Student: A tyrosine sits in a loop of the target, just past a strand ending in methionine and phenylalanine. What does a binder need around that ring? The target is GH15501, from Diptera: MDLHSLFKAVLILYIIRAESSYIVNGLDLQGPIFLHEPPHRVEFSNNSGGLIECSGHGSPPPEVEWTPIPPQQDMVFQLSNGSMMFYPFTAEKYRHEVHATVYRCKLRNLVGTVLSREVHVRGGK

The starting binder is a nanobody: EVQLVESGGGLVQTGDSLRLSCAASGSTSGIFWMAWFRQAPGKQRELVARVFRETITQYADFAKVRFTISRDTAKQTVYLQMSSLRPEDTAVYYCAVYVNNDEYWGQGTQVTVSS

Backbone model:
Amino acid sequence: MDLHSLFKAVLILYIIRAESSYIVNGLDLQGPIFLHEPPHRVEFSNNSGGLIECSGHGSPPPEVEWTPIPPQQDMVFQLSNGSMMFYPFTAEKYRHEVHATVYRCKLRNLVGTVLSREVHVRGGK
Amino acid sequence: EVQLVESGGGLVQTGDSLRLSCAASGSTSGIFWMAWFRQAPGKQRELVARVFRETITQYADFAKVRFTISRDTAKQTVYLQMSSLRPEDTAVYYCAVYVNNDEYWGQGTQVTVSS
């Protein structure tokens, strides 16, 4: 086998390897879709707290953002899947901008972004 | 009034597993969360894992792969299964619960991981 044929064989093997990597990497992209889109209205009692589910899937898995961002972590906790958990609260801890406001959930990955419907929250019912 | 009884701590070697238990008694109706925290010497207390209500879990980054929290609602008991323990996991581990708009804390159980 001469040197010219060896270079061609090496180049061909390199190209095949690169194409195989590209094909595998190109099979998994999908923009976000909701698995659990939050409802238009959410009510919860101050004694039990509340949960607003927001989750979706996509490839890569989407990040979940809420707007507005709750101002106090001791009142609202975002779960690892992106859902919001509202703590039980006494009347003195009620905050209008947390417990009686409108939220929106956003799913985003490198492919695209989707927004939920507006979520009208009423805590303390 | 809530009382917490922790158990399962001890001295183990790197790579070992331990299971911590914490039983809650008293006015435990309506527990919102149960959790494990830890405090190493000279450091601030930090969350290890928490379970909201019965099944919704939260983990610190260092705990996500190696530790599992679970709750037995009938026994009002929370467990922390710790695997692949490392010397940096050496700390006092505290059980905590949120119920009746208050936090209650256990006395802590020592976990020591030798090289």

Tutor: Any effect on binding here is inferred by computation, as is every structure, and none is measured. Numbering runs sequentially along each chain, without an antibody scheme. Your tyrosine is the target's Tyr87, and the binder's Phe32, Trp33 and Tyr98 gather around it. Nearby, the binder's CDR2 covers the target's strand residues Phe77, Leu79 and Met85. Each design is compared with the parent sequence, the best one so far.

Student: What happens with tryptophan in place of the binder's Gln58 and lysine in place of Asn101?

Tutor: That design is predicted to bind worse. Gln58, in CDR2, rests against the target's Phe77, and Asn101, in CDR3, against its Thr90. The mutant has no reliable pose, so its new contacts are unknown and neither mutation can be singled out.

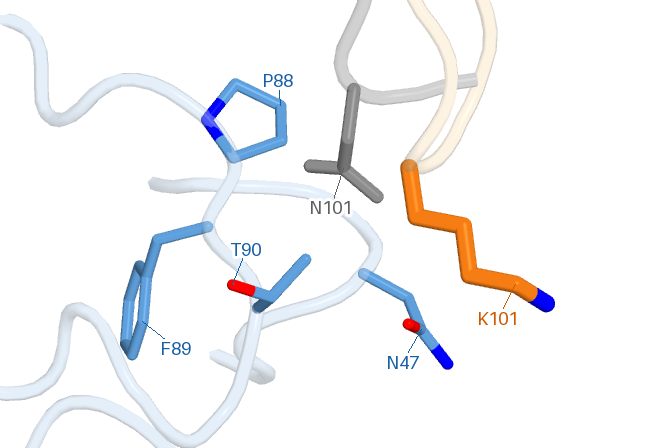
Lysine in place of Asn101 near the target's Asn47, Pro88 and Thr90, with the old side chain gray, the new one orange and target residues blue. These views use one predicted model apiece and draw its polar contacts as dashes; the description keeps to bonds found in a majority of the models.

Student: And asparagine in place of Arg53, in CDR2?

Tutor: Predicted affinity falls. The arginine hydrogen-bonds to the backbone of the target's Ser48. Asparagine can donate such a bond too, but may be too short to reach; its placement is uncertain.

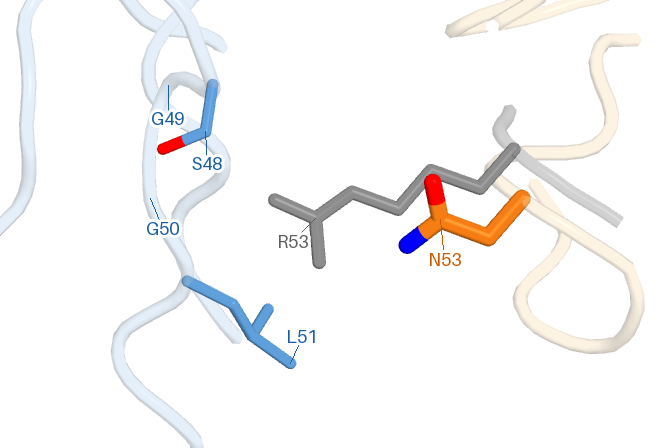
Asparagine in place of Arg53, near the target's Ser48 and Gly49.

Student: What about serine in place of the neighboring Phe52?

Tutor: It ranks worse in the prediction. The phenylalanine lies across the target's Phe77, Leu79 and Met85. No dependable pose emerges with serine, which is probably too small and polar to cover that hydrophobic patch.

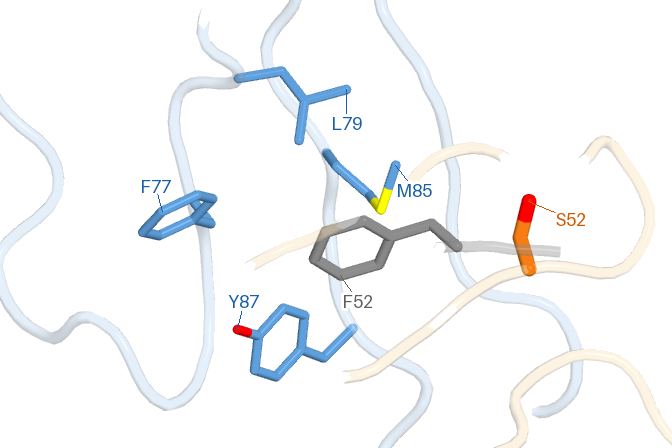
Serine in place of Phe52, with the target's Phe77, Leu79 and Met85.

Student: Suppose we have leucine in place of Phe32, in CDR1, and isoleucine in place of Asn101.

Tutor: The pair comes out behind in the prediction. Phe32 fits against the target's Met85, Tyr87 and Pro88, where leucine would lack its flat face. Isoleucine also removes a polar group beside the target's Thr90. With the pose unresolved, either could matter.

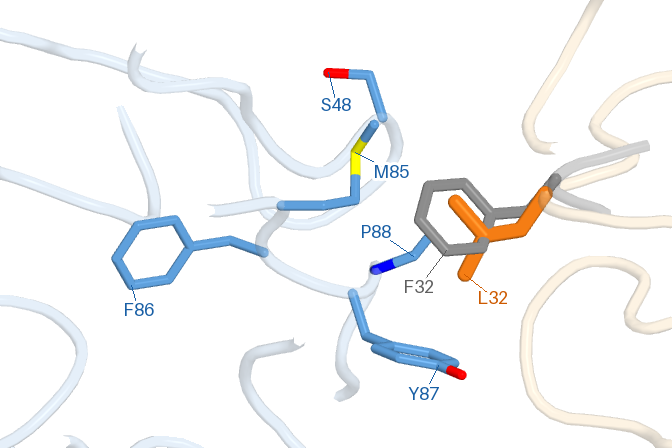
Leucine in place of Phe32, overlaid on the parent's pose by the target's Met85, Tyr87 and Pro88.

Student: How about valine in place of Phe32 with leucine in place of Trp33?

Tutor: This design is predicted to bind worse. Trp33 both packs against the target's Tyr87 and hydrogen-bonds to it, and a leucine side chain cannot make that bond. Two CDR1 rings disappear together, which may be why no clear pose forms.

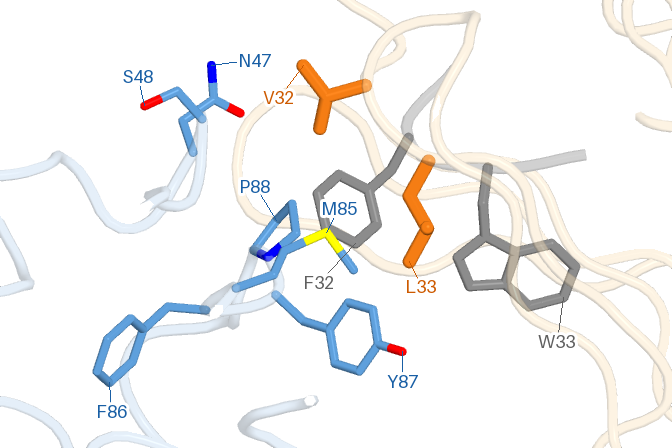
Valine in place of Phe32 and leucine in place of Trp33, around the target's Met85, Tyr87 and Pro88.

Student: In CDR3, what of isoleucine in place of Tyr98 and tryptophan in place of Asn101?

Tutor: Predicted affinity falls, and the binder cannot be placed with confidence. Tyr98 leans on the target's Tyr87, so losing its ring could hurt, but so could extra bulk beside the target's Thr90.

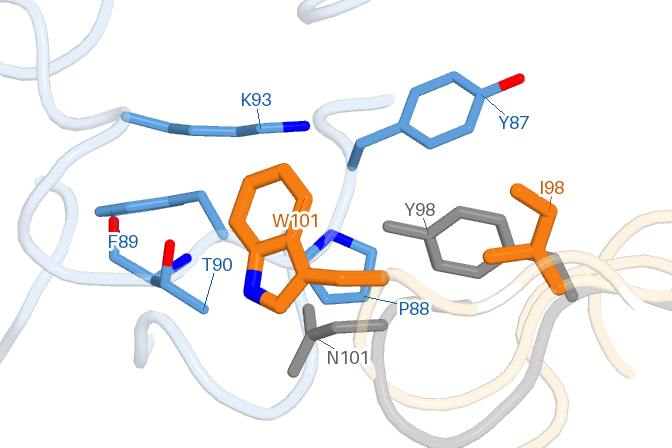
Isoleucine in place of Tyr98 and tryptophan in place of Asn101, overlaid on the parent's pose near the target's Tyr87 and Thr90.

Student: And lysine in place of Asn101 with arginine in place of Glu103?

Tutor: That design is predicted to bind better and becomes the parent sequence. Where asparagine meets only the target's Thr90, Lys101 also lies along Asn47, Pro88 and Phe89, hydrogen-bonds to Asn47, and bonds through its backbone to Lys93. Glu103 has no lasting contact, whereas Arg103 forms a salt bridge with the target's Asp74, which glutamate would tend to repel. The binder's Tyr98 also gains a hydrogen bond to Pro88's backbone. Both mutations add contacts, so the credit cannot be divided.

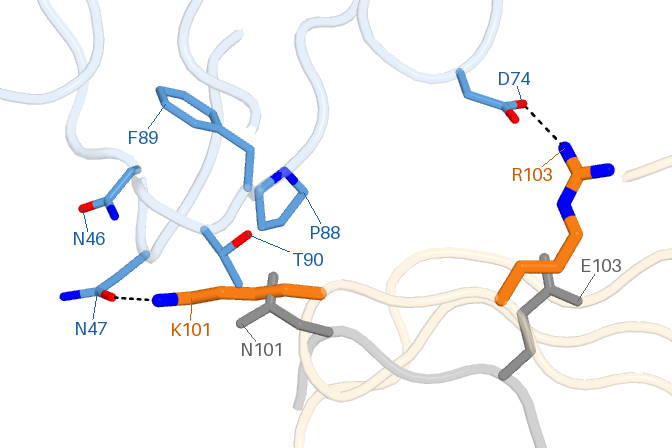
Lysine in place of Asn101 and arginine in place of Glu103, with the target's Asn47, Asp74 and Thr90.

Student: From there, what about isoleucine in place of Gln58 and leucine in place of Lys101?

Tutor: The prediction puts it far behind, without a trustworthy pose. Leucine's side chain cannot hydrogen-bond to the target's Asn47, and branched isoleucine may sit differently from glutamine against its Phe77. Their separate effects are unknown.

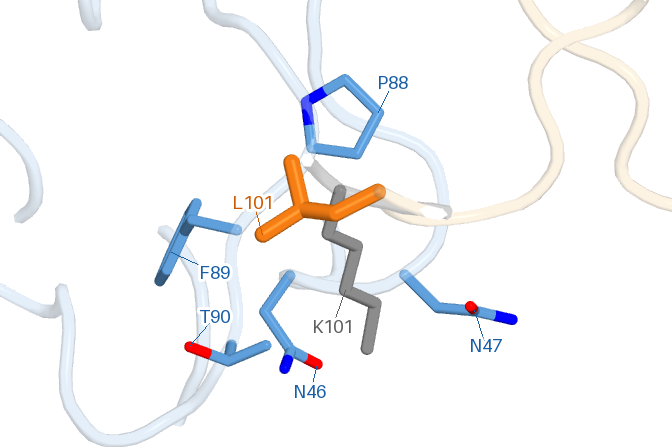
Leucine in place of Lys101, near the target's Asn47, Pro88 and Thr90.

Student: What if there is glycine in place of Phe32 and tyrosine in place of Arg50?

Tutor: Predicted affinity falls sharply, and the pose is undetermined. Glycine leaves no side chain to cover the target's Met85, Tyr87 and Pro88. Arg50, in CDR2, only grazes Tyr87, though a rigid ring might crowd that spot.

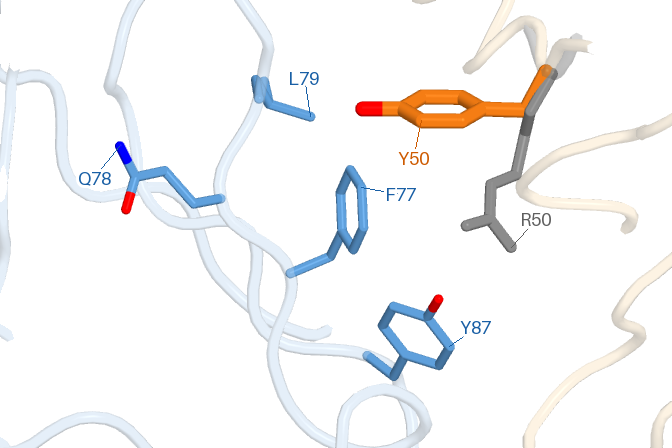
Tyrosine in place of Arg50, overlaid on the parent's pose by the target's Phe77 and Tyr87.

Student: And threonine in place of Lys101, alone?

Tutor: It is predicted to bind much worse. No convincing pose appears, but this single mutation shows that the lysine matters. Threonine is polar, yet probably too short to span the target's Asn47 and its loop from Pro88 to Thr90.

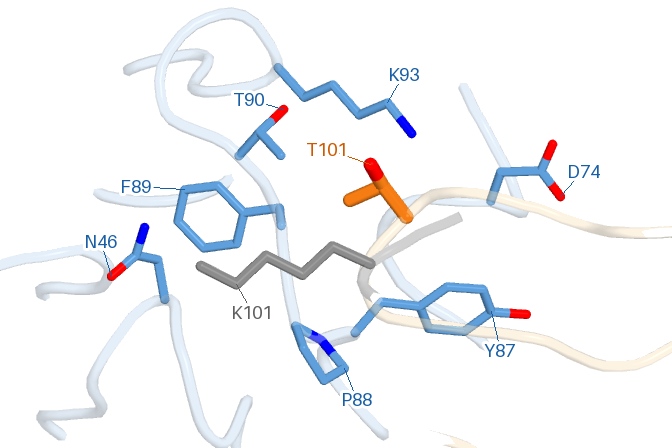
Threonine in place of Lys101, overlaid on the parent's pose near the target's Pro88, Thr90 and Lys93.

Student: In CDR2, how about glycine in place of Glu54 and tryptophan in place of Gln58?

Tutor: This comes out ahead in the prediction, and both mutations pass into the parent sequence. Trp58 keeps glutamine's contact with the target's Phe77 and extends to Ser80, while the binder's Arg50 and framework Leu47 now meet Phe77 too. A broad ring plausibly suits that aromatic surface. Position 54 makes no consistent contact either way, though glycine could help the loop turn. Tryptophan at 58 also appears in the first design, which ranks worse, so its effect seems to depend on the surrounding sequence.

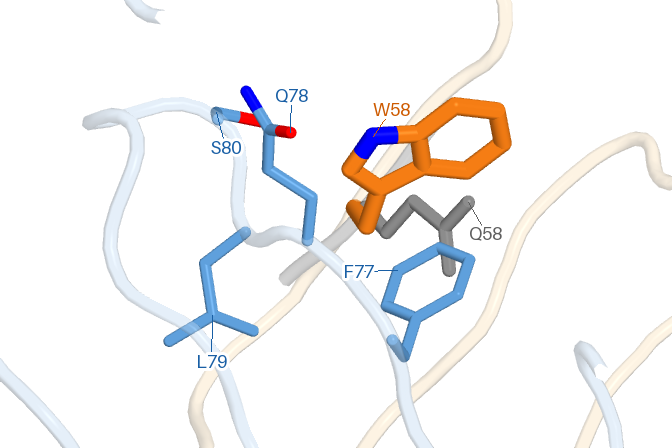
Tryptophan in place of Gln58, with the target's Phe77 and Ser80.

Student: What follows from glutamate in place of Trp58 and glycine in place of Lys101?

Tutor: The design ranks far worse in the prediction, with no settled pose. It trades the ring against the target's Phe77 and Ser80 for a charge, and removes the side chain reaching its Asn47. Both changes may contribute.

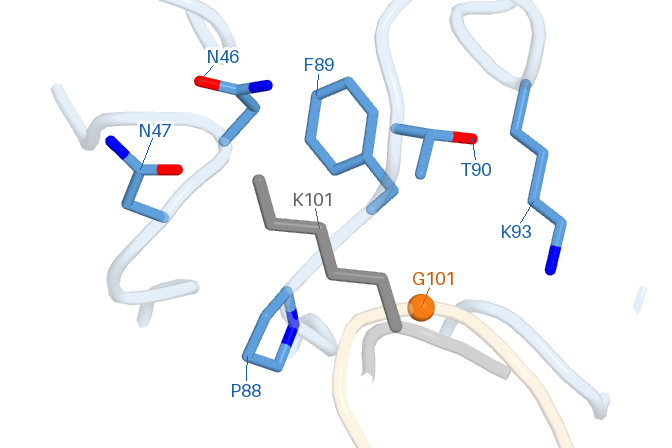
Glycine in place of Lys101, overlaid on the parent's pose near the target's Asn47 and Thr90.

Student: And tyrosine in place of Phe32 with phenylalanine in place of Tyr98?

Tutor: Predicted affinity drops steeply, although both rings remain. Position 98 loses the hydroxyl that presumably bonds to the backbone of the target's Pro88, while position 32 gains one near its Met85 and Tyr87, perhaps without a partner. The pose is too uncertain to tell which matters.

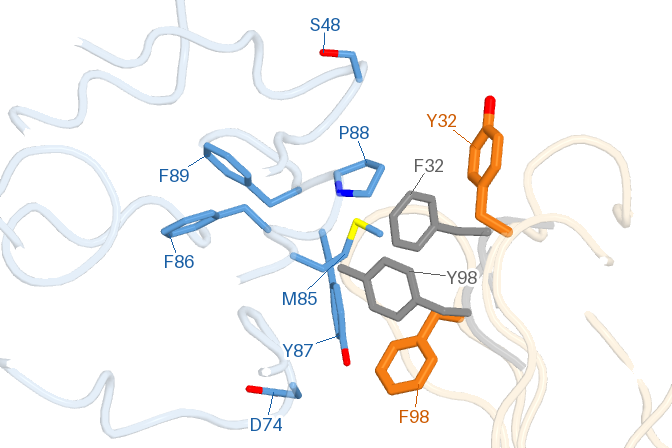
Tyrosine in place of Phe32 and phenylalanine in place of Tyr98, overlaid on the parent's pose around the target's Tyr87 and Pro88.

Student: What about tryptophan in place of Phe32 and asparagine in place of Arg53?

Tutor: That is predicted to bind far worse, again without a clear pose. Tryptophan may be too large against the target's Met85, Tyr87 and Pro88. Arg53 has no stable contact in this parent sequence, but the same asparagine mutation ranks worse alone in the starting one, so it remains a suspect.

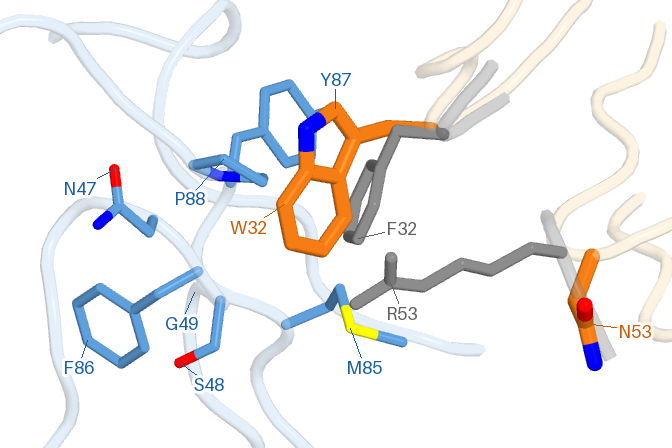
Tryptophan in place of Phe32 and asparagine in place of Arg53, overlaid on the parent's pose near the target's Ser48 and Tyr87.

Student: And tryptophan in place of Phe32 with proline in place of Arg103?

Tutor: It comes out well behind in the prediction, with no firm placement. Arg103 only brushes the target's Asp74 here, but proline could distort CDR3. The larger ring at 32 is again a possible cause, though never isolated.

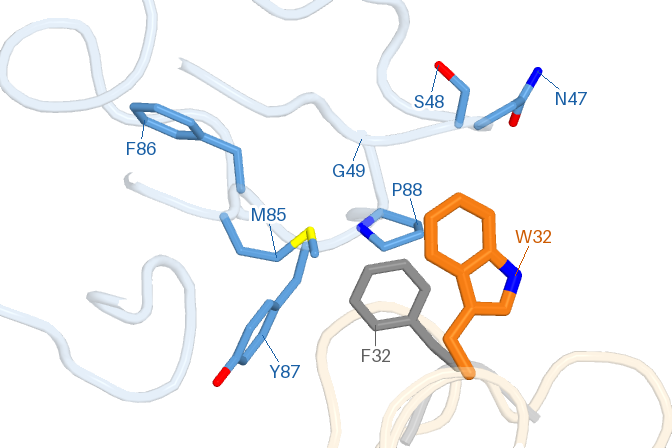
Tryptophan in place of Phe32, overlaid on the parent's pose by the target's Met85, Tyr87 and Pro88.

Student: What does asparagine in place of Gly30, in CDR1, do?

Tutor: Predicted affinity rises, and the mutation joins the parent sequence. Neither residue holds a steady contact with the target, so contacts do not explain the gain. An effect on loop shape is only a guess.

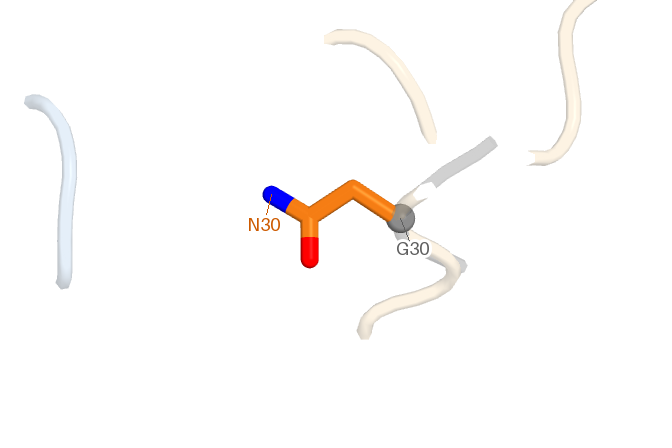
Asparagine in place of Gly30, with no target residue close enough to draw.

Student: And glutamate in place of Lys101?

Tutor: It is predicted to bind much worse. Glutamate keeps the packing against the target's Pro88, Phe89 and Thr90 and the backbone bond to Lys93, but loses Asn47 entirely. The binder's Tyr98 picks up a contact with the target's Asp74. Together with the threonine result, this suggests that position 101 needs lysine's reach and its positive, hydrogen-donating tip.

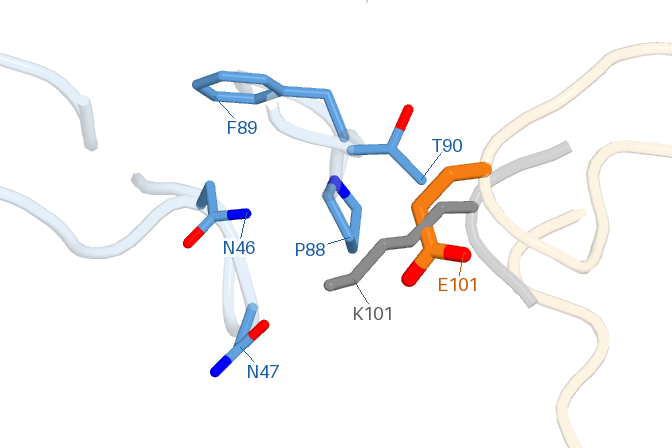
Glutamate in place of Lys101, with the target's Asn47, Pro88 and Thr90.

Student: How about proline in place of Arg50 and glycine in place of Arg103?

Tutor: The design ranks far worse in the prediction, and its pose is unreliable. In this parent sequence, Arg50 packs against the target's Phe77 and hydrogen-bonds to Tyr87, while Arg103 pairs with Asp74. Neither replacement offers that reach or charge, and proline may also disturb the binder's backbone.

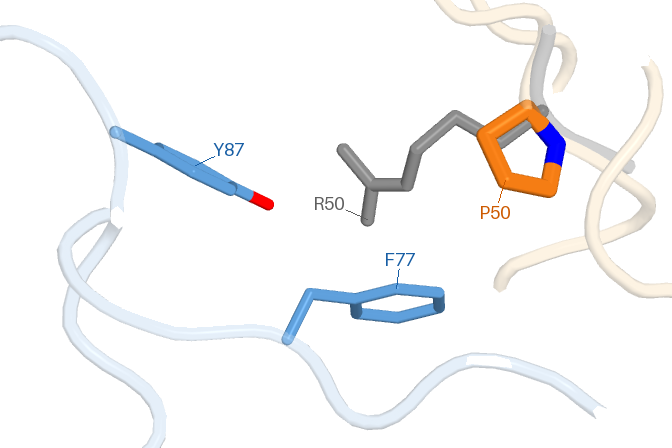
Proline in place of Arg50, overlaid on the parent's pose by the target's Phe77 and Tyr87.

Student: Which design is best overall?

Tutor: The one carrying Asn30, Gly54, Trp58, Lys101 and Arg103. It is predicted to bind far better than the start, with a confidently modelled interface: EVQLVESGGGLVQTGDSLRLSCAASGSTSNIFWMAWFRQAPGKQRELVARVFRGTITWYADFAKVRFTISRDTAKQTVYLQMSSLRPEDTAVYYCAVYVNKDRYWGQGTQVTVSS

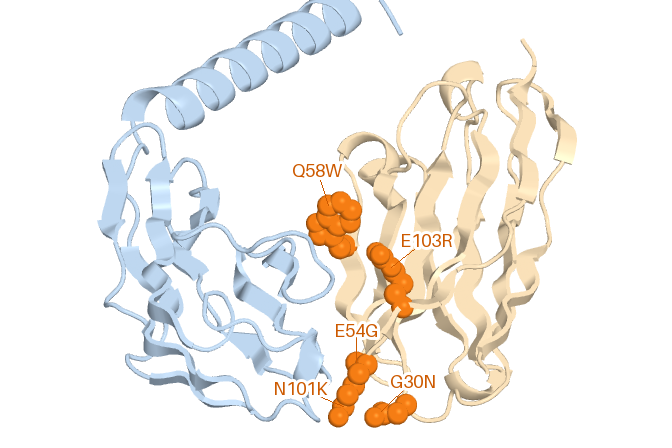
The whole final complex, with the target pale blue, the binder pale orange and side chains that differ from the start as orange spheres.

Student: So what does this target want from a binder?

Tutor: The predictions favor rings around the target's Tyr87 and Pro88, supplied by the binder's Phe32, Trp33 and Tyr98, with hydrogen bonds from Trp33, Tyr98 and Arg50. Over the target's Phe77, Leu79 and Met85 they favor hydrophobic cover from Phe52 and Trp58, supported by Leu47 and Ile56. In CDR3 they favor a long Lys101 reaching the target's Asn47, alongside Asp102 and Arg103 forming salt bridges with its Lys93 and Asp74.

They disfavor serine at binder position 52, threonine or glutamate at 101 and, at least in the starting sequence, asparagine at 53. Every design that replaces Phe32 also ranks worse, though always with a second mutation, so keeping that ring is the cautious reading.